# Reading a minibinder's interface with a DinB superfamily protein, edit by edit

The target was a DinB superfamily protein from Bacillaceae. Its binding site was a mostly helical surface bordered by loops, mixing hydrophobic side chains with histidines and serines.

Target sequence: MNERQVFAQWRMWRGWLLELLRELPEEQWDEIPSHHANNIRWNAGHILVGWDHTVCTHLKQERMLPLRYHLLFPRDSRPEDWKENPPAKQELIMHLEQQPDKLIELSKNMLDSALEEPFLHMRTLGEMFLFHISHESLHLSVISMINKVNKNARHL

Starting minibinder, 91 residues: SDEDDIEMLEVIMSLLELFDQGEPLSREQIVEYYEEALATTDDESDIAQIQEIYDEAIEMFDAGEDTAEISMMMAQGFNALFAAMLMRENQ

The binder met this site with two helices. Helix 1 ran from target K148 and M145, past the H36 loop, to target H46, H139 and the loop around R75. Helix 4 lay against the target's helical stretch from F131 to S141.

All structures and binding outcomes described here came from computation, not experiment. Each variant carried one edit and was compared with the baseline, the best design up to that point.

## 1. M72F

Predicted affinity for the M72F variant went up. On binder helix 4, methionine had rested against target F131 and L138. Phenylalanine kept both and also reached target S134 and H135, suggesting that a broad, rigid ring covered this patch more fully than a flexible chain. M72F was carried forward.

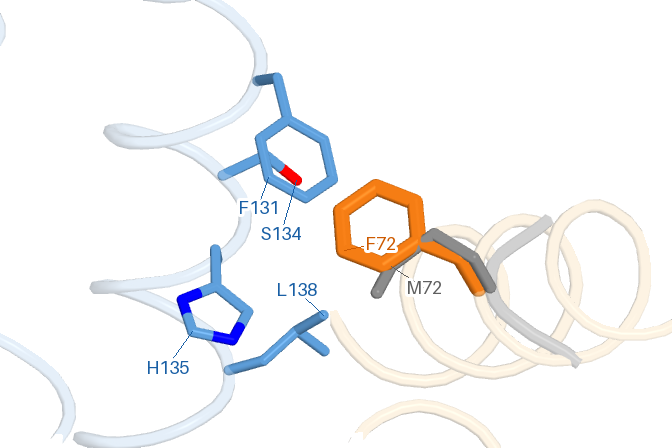
M72F is shown with the old side chain in gray, the new one in orange, and target F131, S134, H135 and L138 in blue. In every panel, a dashed line is a polar contact in that particular model; the text follows the consensus of the predictions, so the two can differ.

## 2. E10S

Against the target, the E10S variant was predicted to perform better than the baseline. The helix 1 glutamate had leaned on target H36 and hydrogen-bonded to it. Serine kept only the hydrogen bond, while binder E17 picked up one to the backbone of target A37. A small, neutral hydroxyl may have supplied the useful interaction without the cost of confining a charged group. E10S joined the baseline.

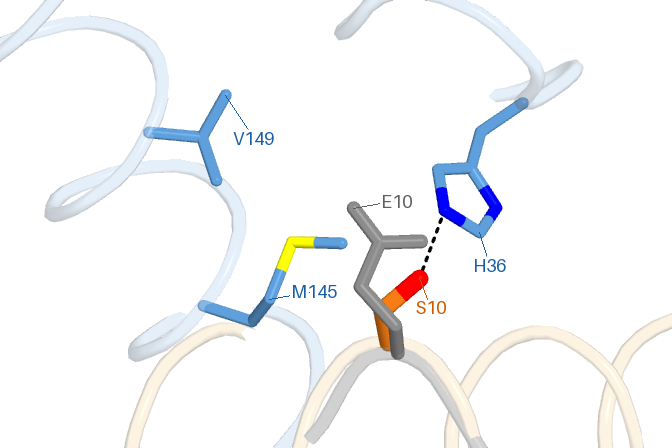
E10S is shown with target H36, M145 and V149.

## 3. F72L

In the F72L variant, modelled binding was weaker than in the baseline. Leucine held on to target F131 but lost the ring's contacts with S134, H135 and L138. Binder D20 also lost its hydrogen bond to target H135, although binder N79 gained one to target S137. Hydrophobicity alone seemed insufficient at this position without the ring's reach, and F72 stayed.

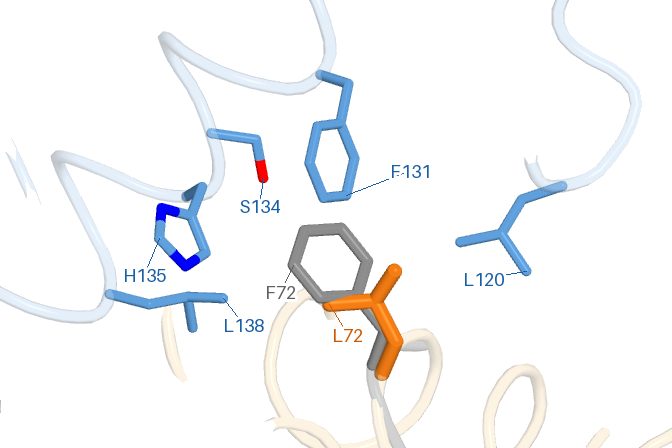
F72L appears beside target L120, F131, S134, H135 and L138.

## 4. S14E

In this model, S14E appeared to leave the binder far worse at binding the target. The helix 1 serine had only grazed target H36, and glutamate found no lasting partner. Binder S10 and E17 both lost their hydrogen bonds to target H36, and binder I6 parted from target K148, though binder D20 gained a backbone hydrogen bond to target R75. Added bulk and charge may have unsettled the neighbors, a risk even at a position with little contact of its own. The edit was dropped.

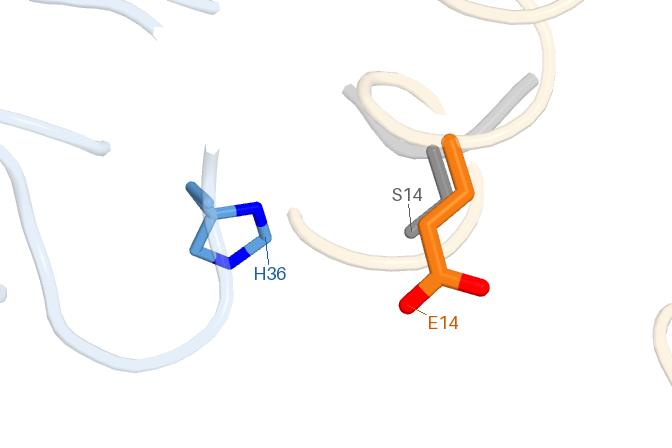
S14E is drawn next to target H36.

## 5. F19N

The F19N variant's affinity was predicted to sink far below the baseline's. Near the end of helix 1, phenylalanine had nestled against target L120 and F131 while its backbone hydrogen-bonded to target R75. Asparagine preserved only the backbone bond. Among other shifts, binder D20 lost its hydrogen bonds to target H46 and H135. A small amide was probably a poor match for this hydrophobic patch, and F19 was retained.

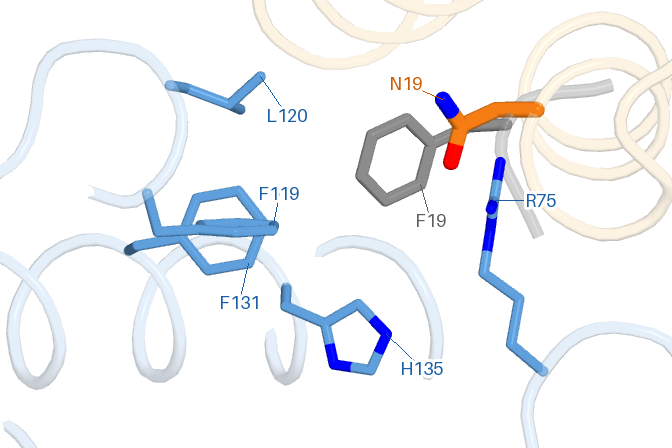
F19N is shown among target R75, F119, L120, F131 and H135.

## 6. F19M

With F19M, the binder was predicted to underperform the baseline by a wide margin. Methionine still touched target F131, but the contact with target L120 and the backbone hydrogen bond to target R75 disappeared. A flexible hydrophobic chain apparently could not replace a flat ring spanning the patch. The baseline was unchanged.

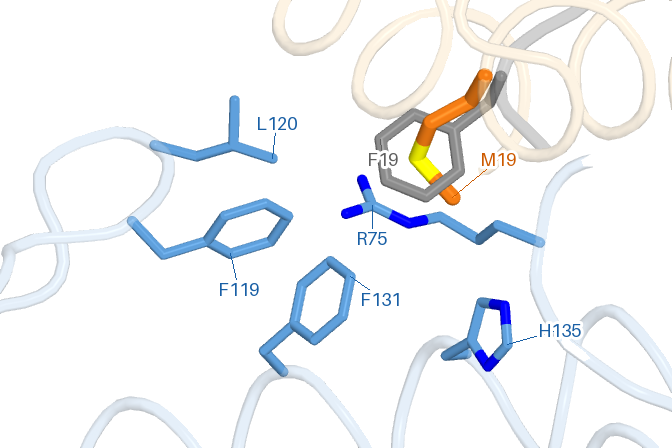
F19M is shown among target R75, F119, L120, F131 and H135.

## 7. L16H

Predicted affinity for the L16H variant went down sharply. The helix 1 leucine had sat against target L138 and H139. Histidine kept both contacts and added a hydrogen bond to H139, while binder F19 gained contact with target R75 and binder N79 bonded to target S137. These contacts did not explain the decline. One possibility is that stripping water from a polar ring cost more than the new bonds repaid. L16 was kept.

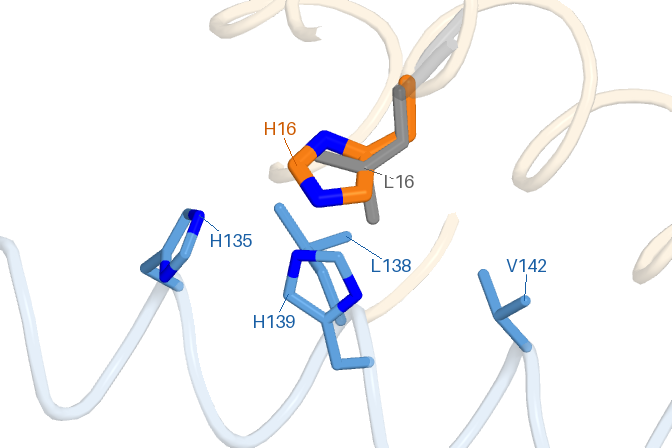
L16H appears with target H135, L138, H139 and V142.

## 8. A75Y

Against the target, the A75Y variant was computed to perform far worse than the baseline. Alanine on helix 4 had tucked against target L138. Tyrosine instead lay against target S134, with hydrogen bonds to its side chain and backbone, and the binder adopted a different pose. The original arrangement probably had no room for so large a residue, so the new bonds came at the expense of overall fit. The edit was set aside.

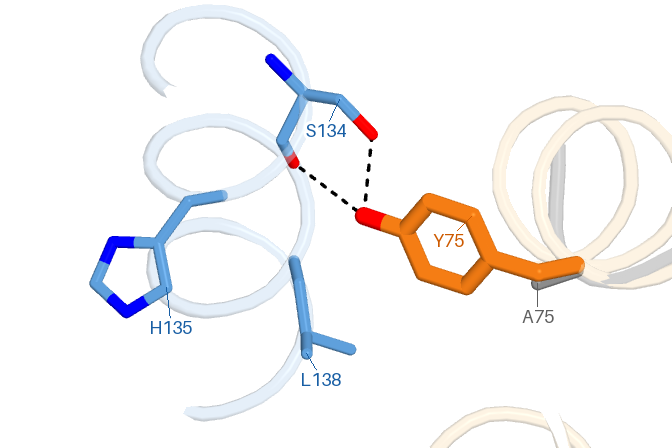
A75Y is shown with target S134, H135 and L138, with the old binder laid onto the new pose.

## 9. D20Y

In the D20Y variant, predicted binding was much weaker than in the baseline. At the end of helix 1, aspartate had contacted target W42 and H46, hydrogen-bonded to target H46, H135 and H139, and formed a backbone-to-backbone bond with target D76. With tyrosine, the binder could not be placed reliably, so no new contacts could be read. A bulky ring presumably could not stand in for a compact carboxylate among the histidines. D20 remained.

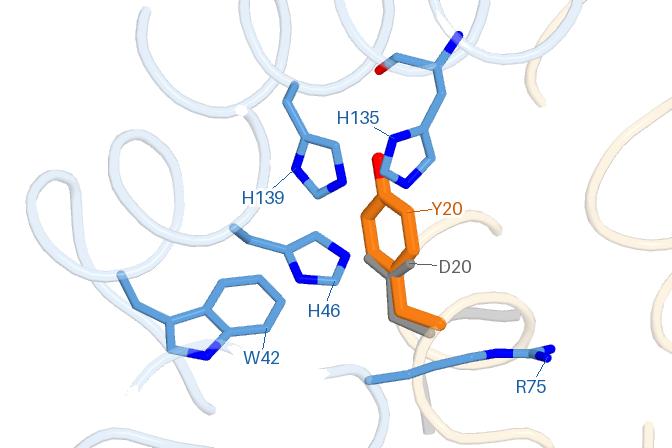
The D20Y variant is laid onto the earlier design's pose, beside target W42, H46, R75, H135 and H139.

## 10. N79A

In this model, N79A appeared to make the binder much poorer at binding the target. The helix 4 asparagine had lain against target L138 and hydrogen-bonded to target S141. Alanine merely brushed L138 and had no polar group to offer S141. Losing both reach and hydrogen bonding likely outweighed a new contact between binder E69 and target H121. The edit was not kept.

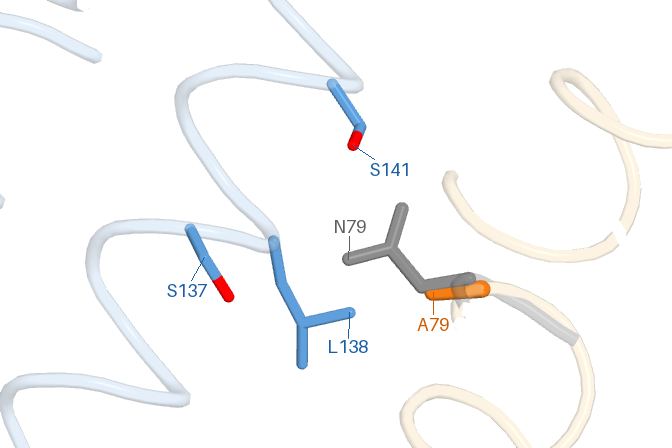
N79A is drawn with target S137, L138 and S141.

## 11. F19L

The F19L variant's affinity was expected to fall below the baseline's. Leucine preserved the backbone hydrogen bond to target R75 but lost the ring's contacts with target L120 and F131, and binder F72 came away from target H135. This again pointed to a need for the ring's broad surface, although the contacts did not explain why leucine cost less than methionine. F19 stayed.

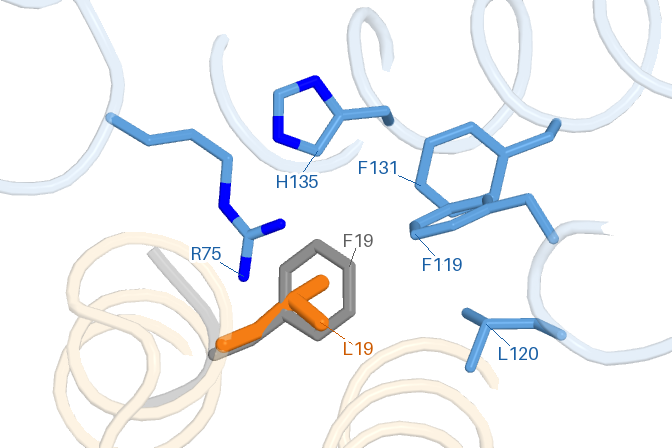
F19L appears among target R75, F119, L120, F131 and H135.

## 12. S10D

With S10D, the binder underperformed the baseline in the predictions. Aspartate hydrogen-bonded to target H36 just as serine had, and the only contact lost was a distant one between binder E69 and target L120. The local contacts therefore offered little explanation. Since both glutamate and the shorter aspartate trailed serine, negative charge may have mattered more here than length. S10 was retained.

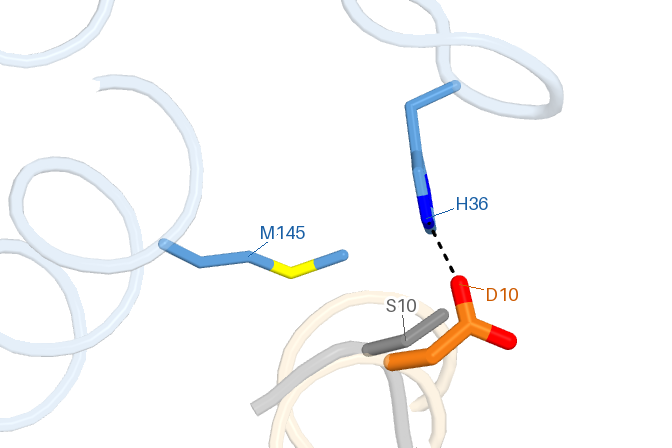
S10D is shown beside target H36 and M145.

## 13. M13A

Predicted affinity for the M13A variant rose. In the middle of helix 1, methionine had touched target P33, H36, N38, V142, M145 and I146. Alanine kept only V142, while binder L9 gained contact with target K148. Lost contacts would not by themselves explain a gain, but methionine may have been crowded between the target's loop and helix, where a methyl group let the binder settle more easily. M13A was carried forward alongside M72F and E10S.

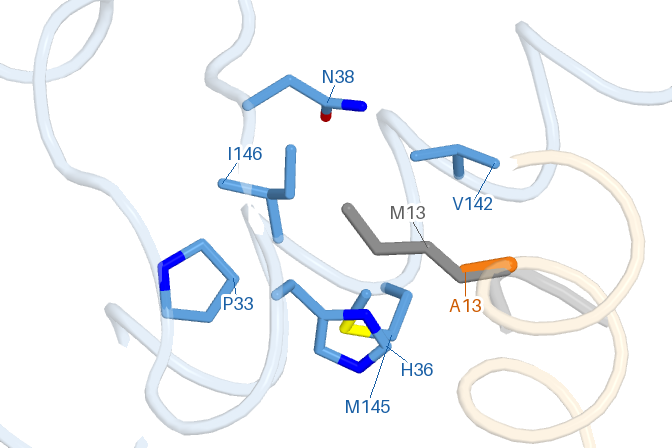
M13A is drawn with target P33, H36, N38, V142, M145 and I146.

## 14. F19L

Against the target, F19L on the updated baseline was predicted to perform worse than that baseline. As before, leucine kept the backbone bond to target R75 and gave up target L120 and F131, and binder F72 lost touch with target H135. A new contact between binder E69 and target H121 did not make up the difference. The preference for phenylalanine thus seemed independent of the edit at position 13, and F19 was kept.

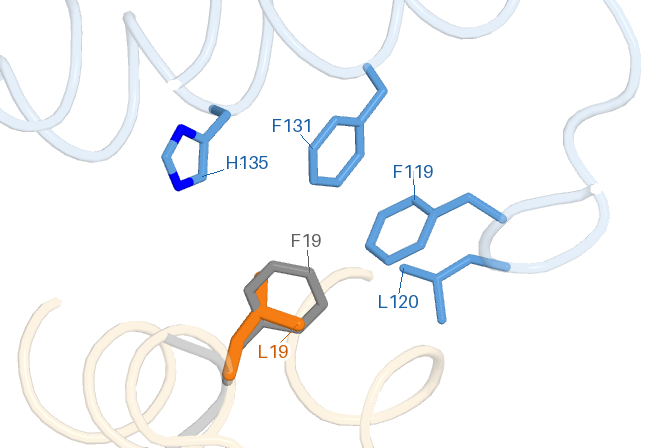
F19L is shown with target F119, L120, F131 and H135.

## 15. N79S

In the N79S variant, computed binding was weaker than in the baseline. Serine only skimmed target L138 and S141, whereas asparagine had rested on the first and hydrogen-bonded to the second. Although serine is polar, it was probably too short to make that bond. Together with the alanine result, this suggested that the position needed length as well as polarity. N79 remained.

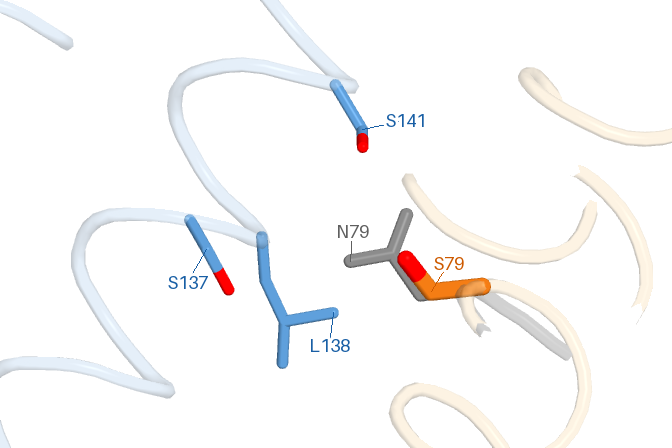
N79S appears beside target S137, L138 and S141.

## 16. D20E

In this model, D20E appeared to leave the binder about as good at binding the target as before. Glutamate preserved the contacts with target W42 and H46, the hydrogen bonds to target H46, H135 and H139, and the backbone bond with target D76. It also pressed against H139, while binder F19 gained contact with target R75 and binder N79 bonded to target S137. Set beside the tyrosine result, this implied that the carboxylate mattered more than its exact reach. The baseline kept D20.

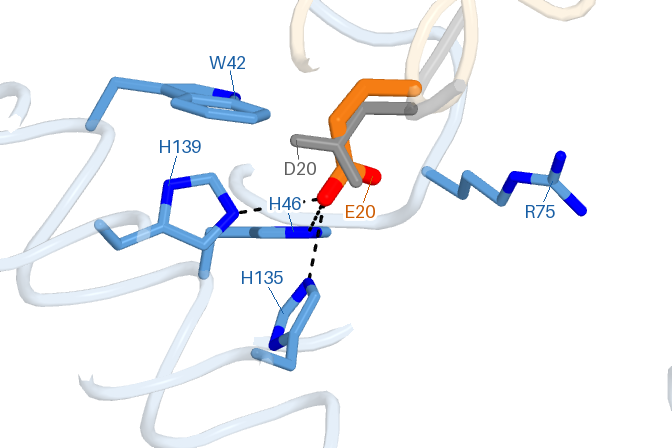
D20E is shown among target W42, H46, R75, H135 and H139.

## 17. Q76M

The Q76M variant's predicted affinity stayed roughly level with the baseline's. On helix 4, glutamine had hydrogen-bonded to target S134. Methionine replaced that bond with nonpolar contact against target S134 and L138, apparently an even trade where polar and hydrophobic surfaces met. The edit was not carried forward.

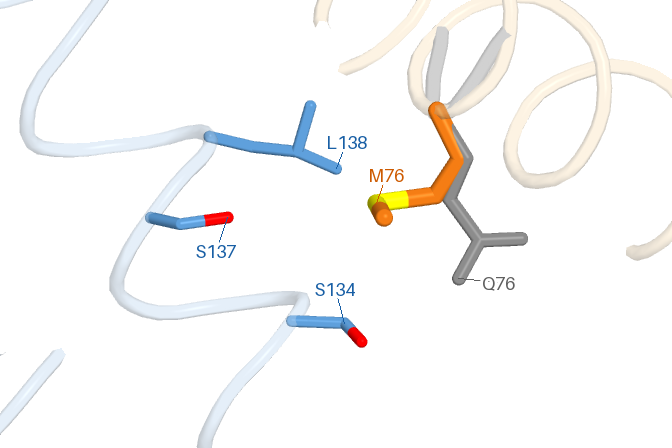
Q76M is drawn with target S134, S137 and L138.

## 18. E17N

With E17N, the binder was predicted to perform much like the baseline. The helix 1 glutamate had lain against target H36 and hydrogen-bonded to it, whereas asparagine made only glancing contact with target A37 and N38. Binder S10 also lost its bond to target H36. The contacts did not explain the tie, though water may readily replace such bonds on a loop. The result also suggested that lost H36 bonds alone had not accounted for the S14E penalty. E17 stayed.

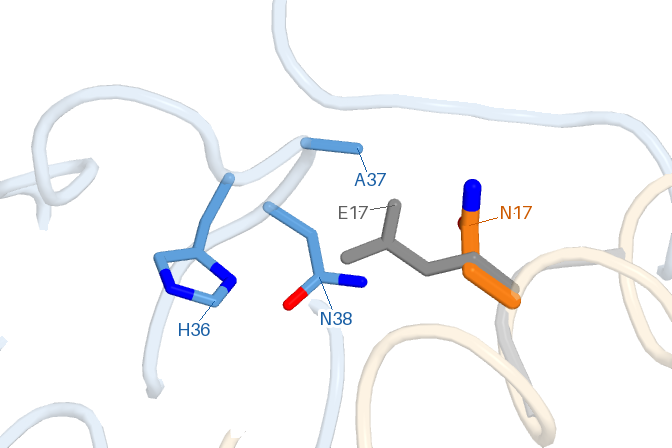
E17N appears with target H36, A37 and N38.

## The resulting design

The best design combined E10S, M13A and M72F. It was predicted to bind far better than the starting design, and its interface was modelled with confidence.

Final sequence: SDEDDIEMLSVIASLLELFDQGEPLSREQIVEYYEEALATTDDESDIAQIQEIYDEAIEMFDAGEDTAEISFMMAQGFNALFAAMLMRENQ

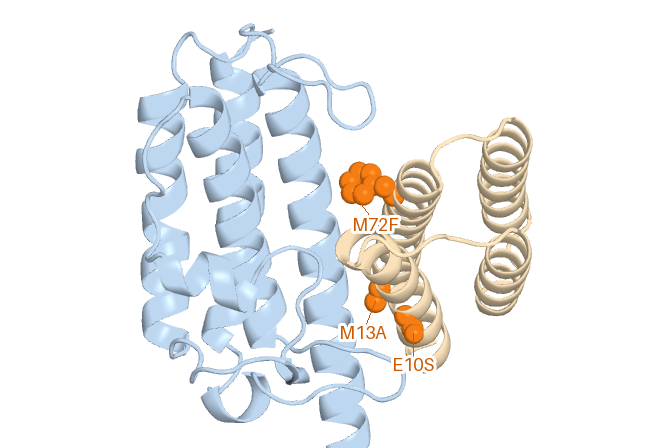
The whole final complex is shown with the target in pale blue, the binder in pale orange, and the side chains that differ from the start as orange spheres.

## What this target wants from a binder

The predictions favored an acidic anchor with hydrophobic support around it. At binder position 20, either aspartate or glutamate suited target H46, H135 and H139. Phenylalanine was preferred at binder position 19, against target L120 and F131, and at position 72, against target F131, S134, H135 and L138. Binder L16 covered target L138 and H139, while binder N79 had the length and polarity to bond to target S141.

Elsewhere on the binder, the predictions favored small, uncharged side chains: serine at positions 10 and 14, and alanine at 13 and 75. Positions 17 and 76 were more forgiving, accepting asparagine and methionine respectively with little predicted change.

The predictions argued against acids at binder positions 10 and 14, methionine at 13, histidine at 16, tyrosine at 20 or 75, shorter side chains at 79, and giving up either phenylalanine ring. Overall, they favored side chains whose size and chemistry matched the local surface, even when that meant touching less of the target.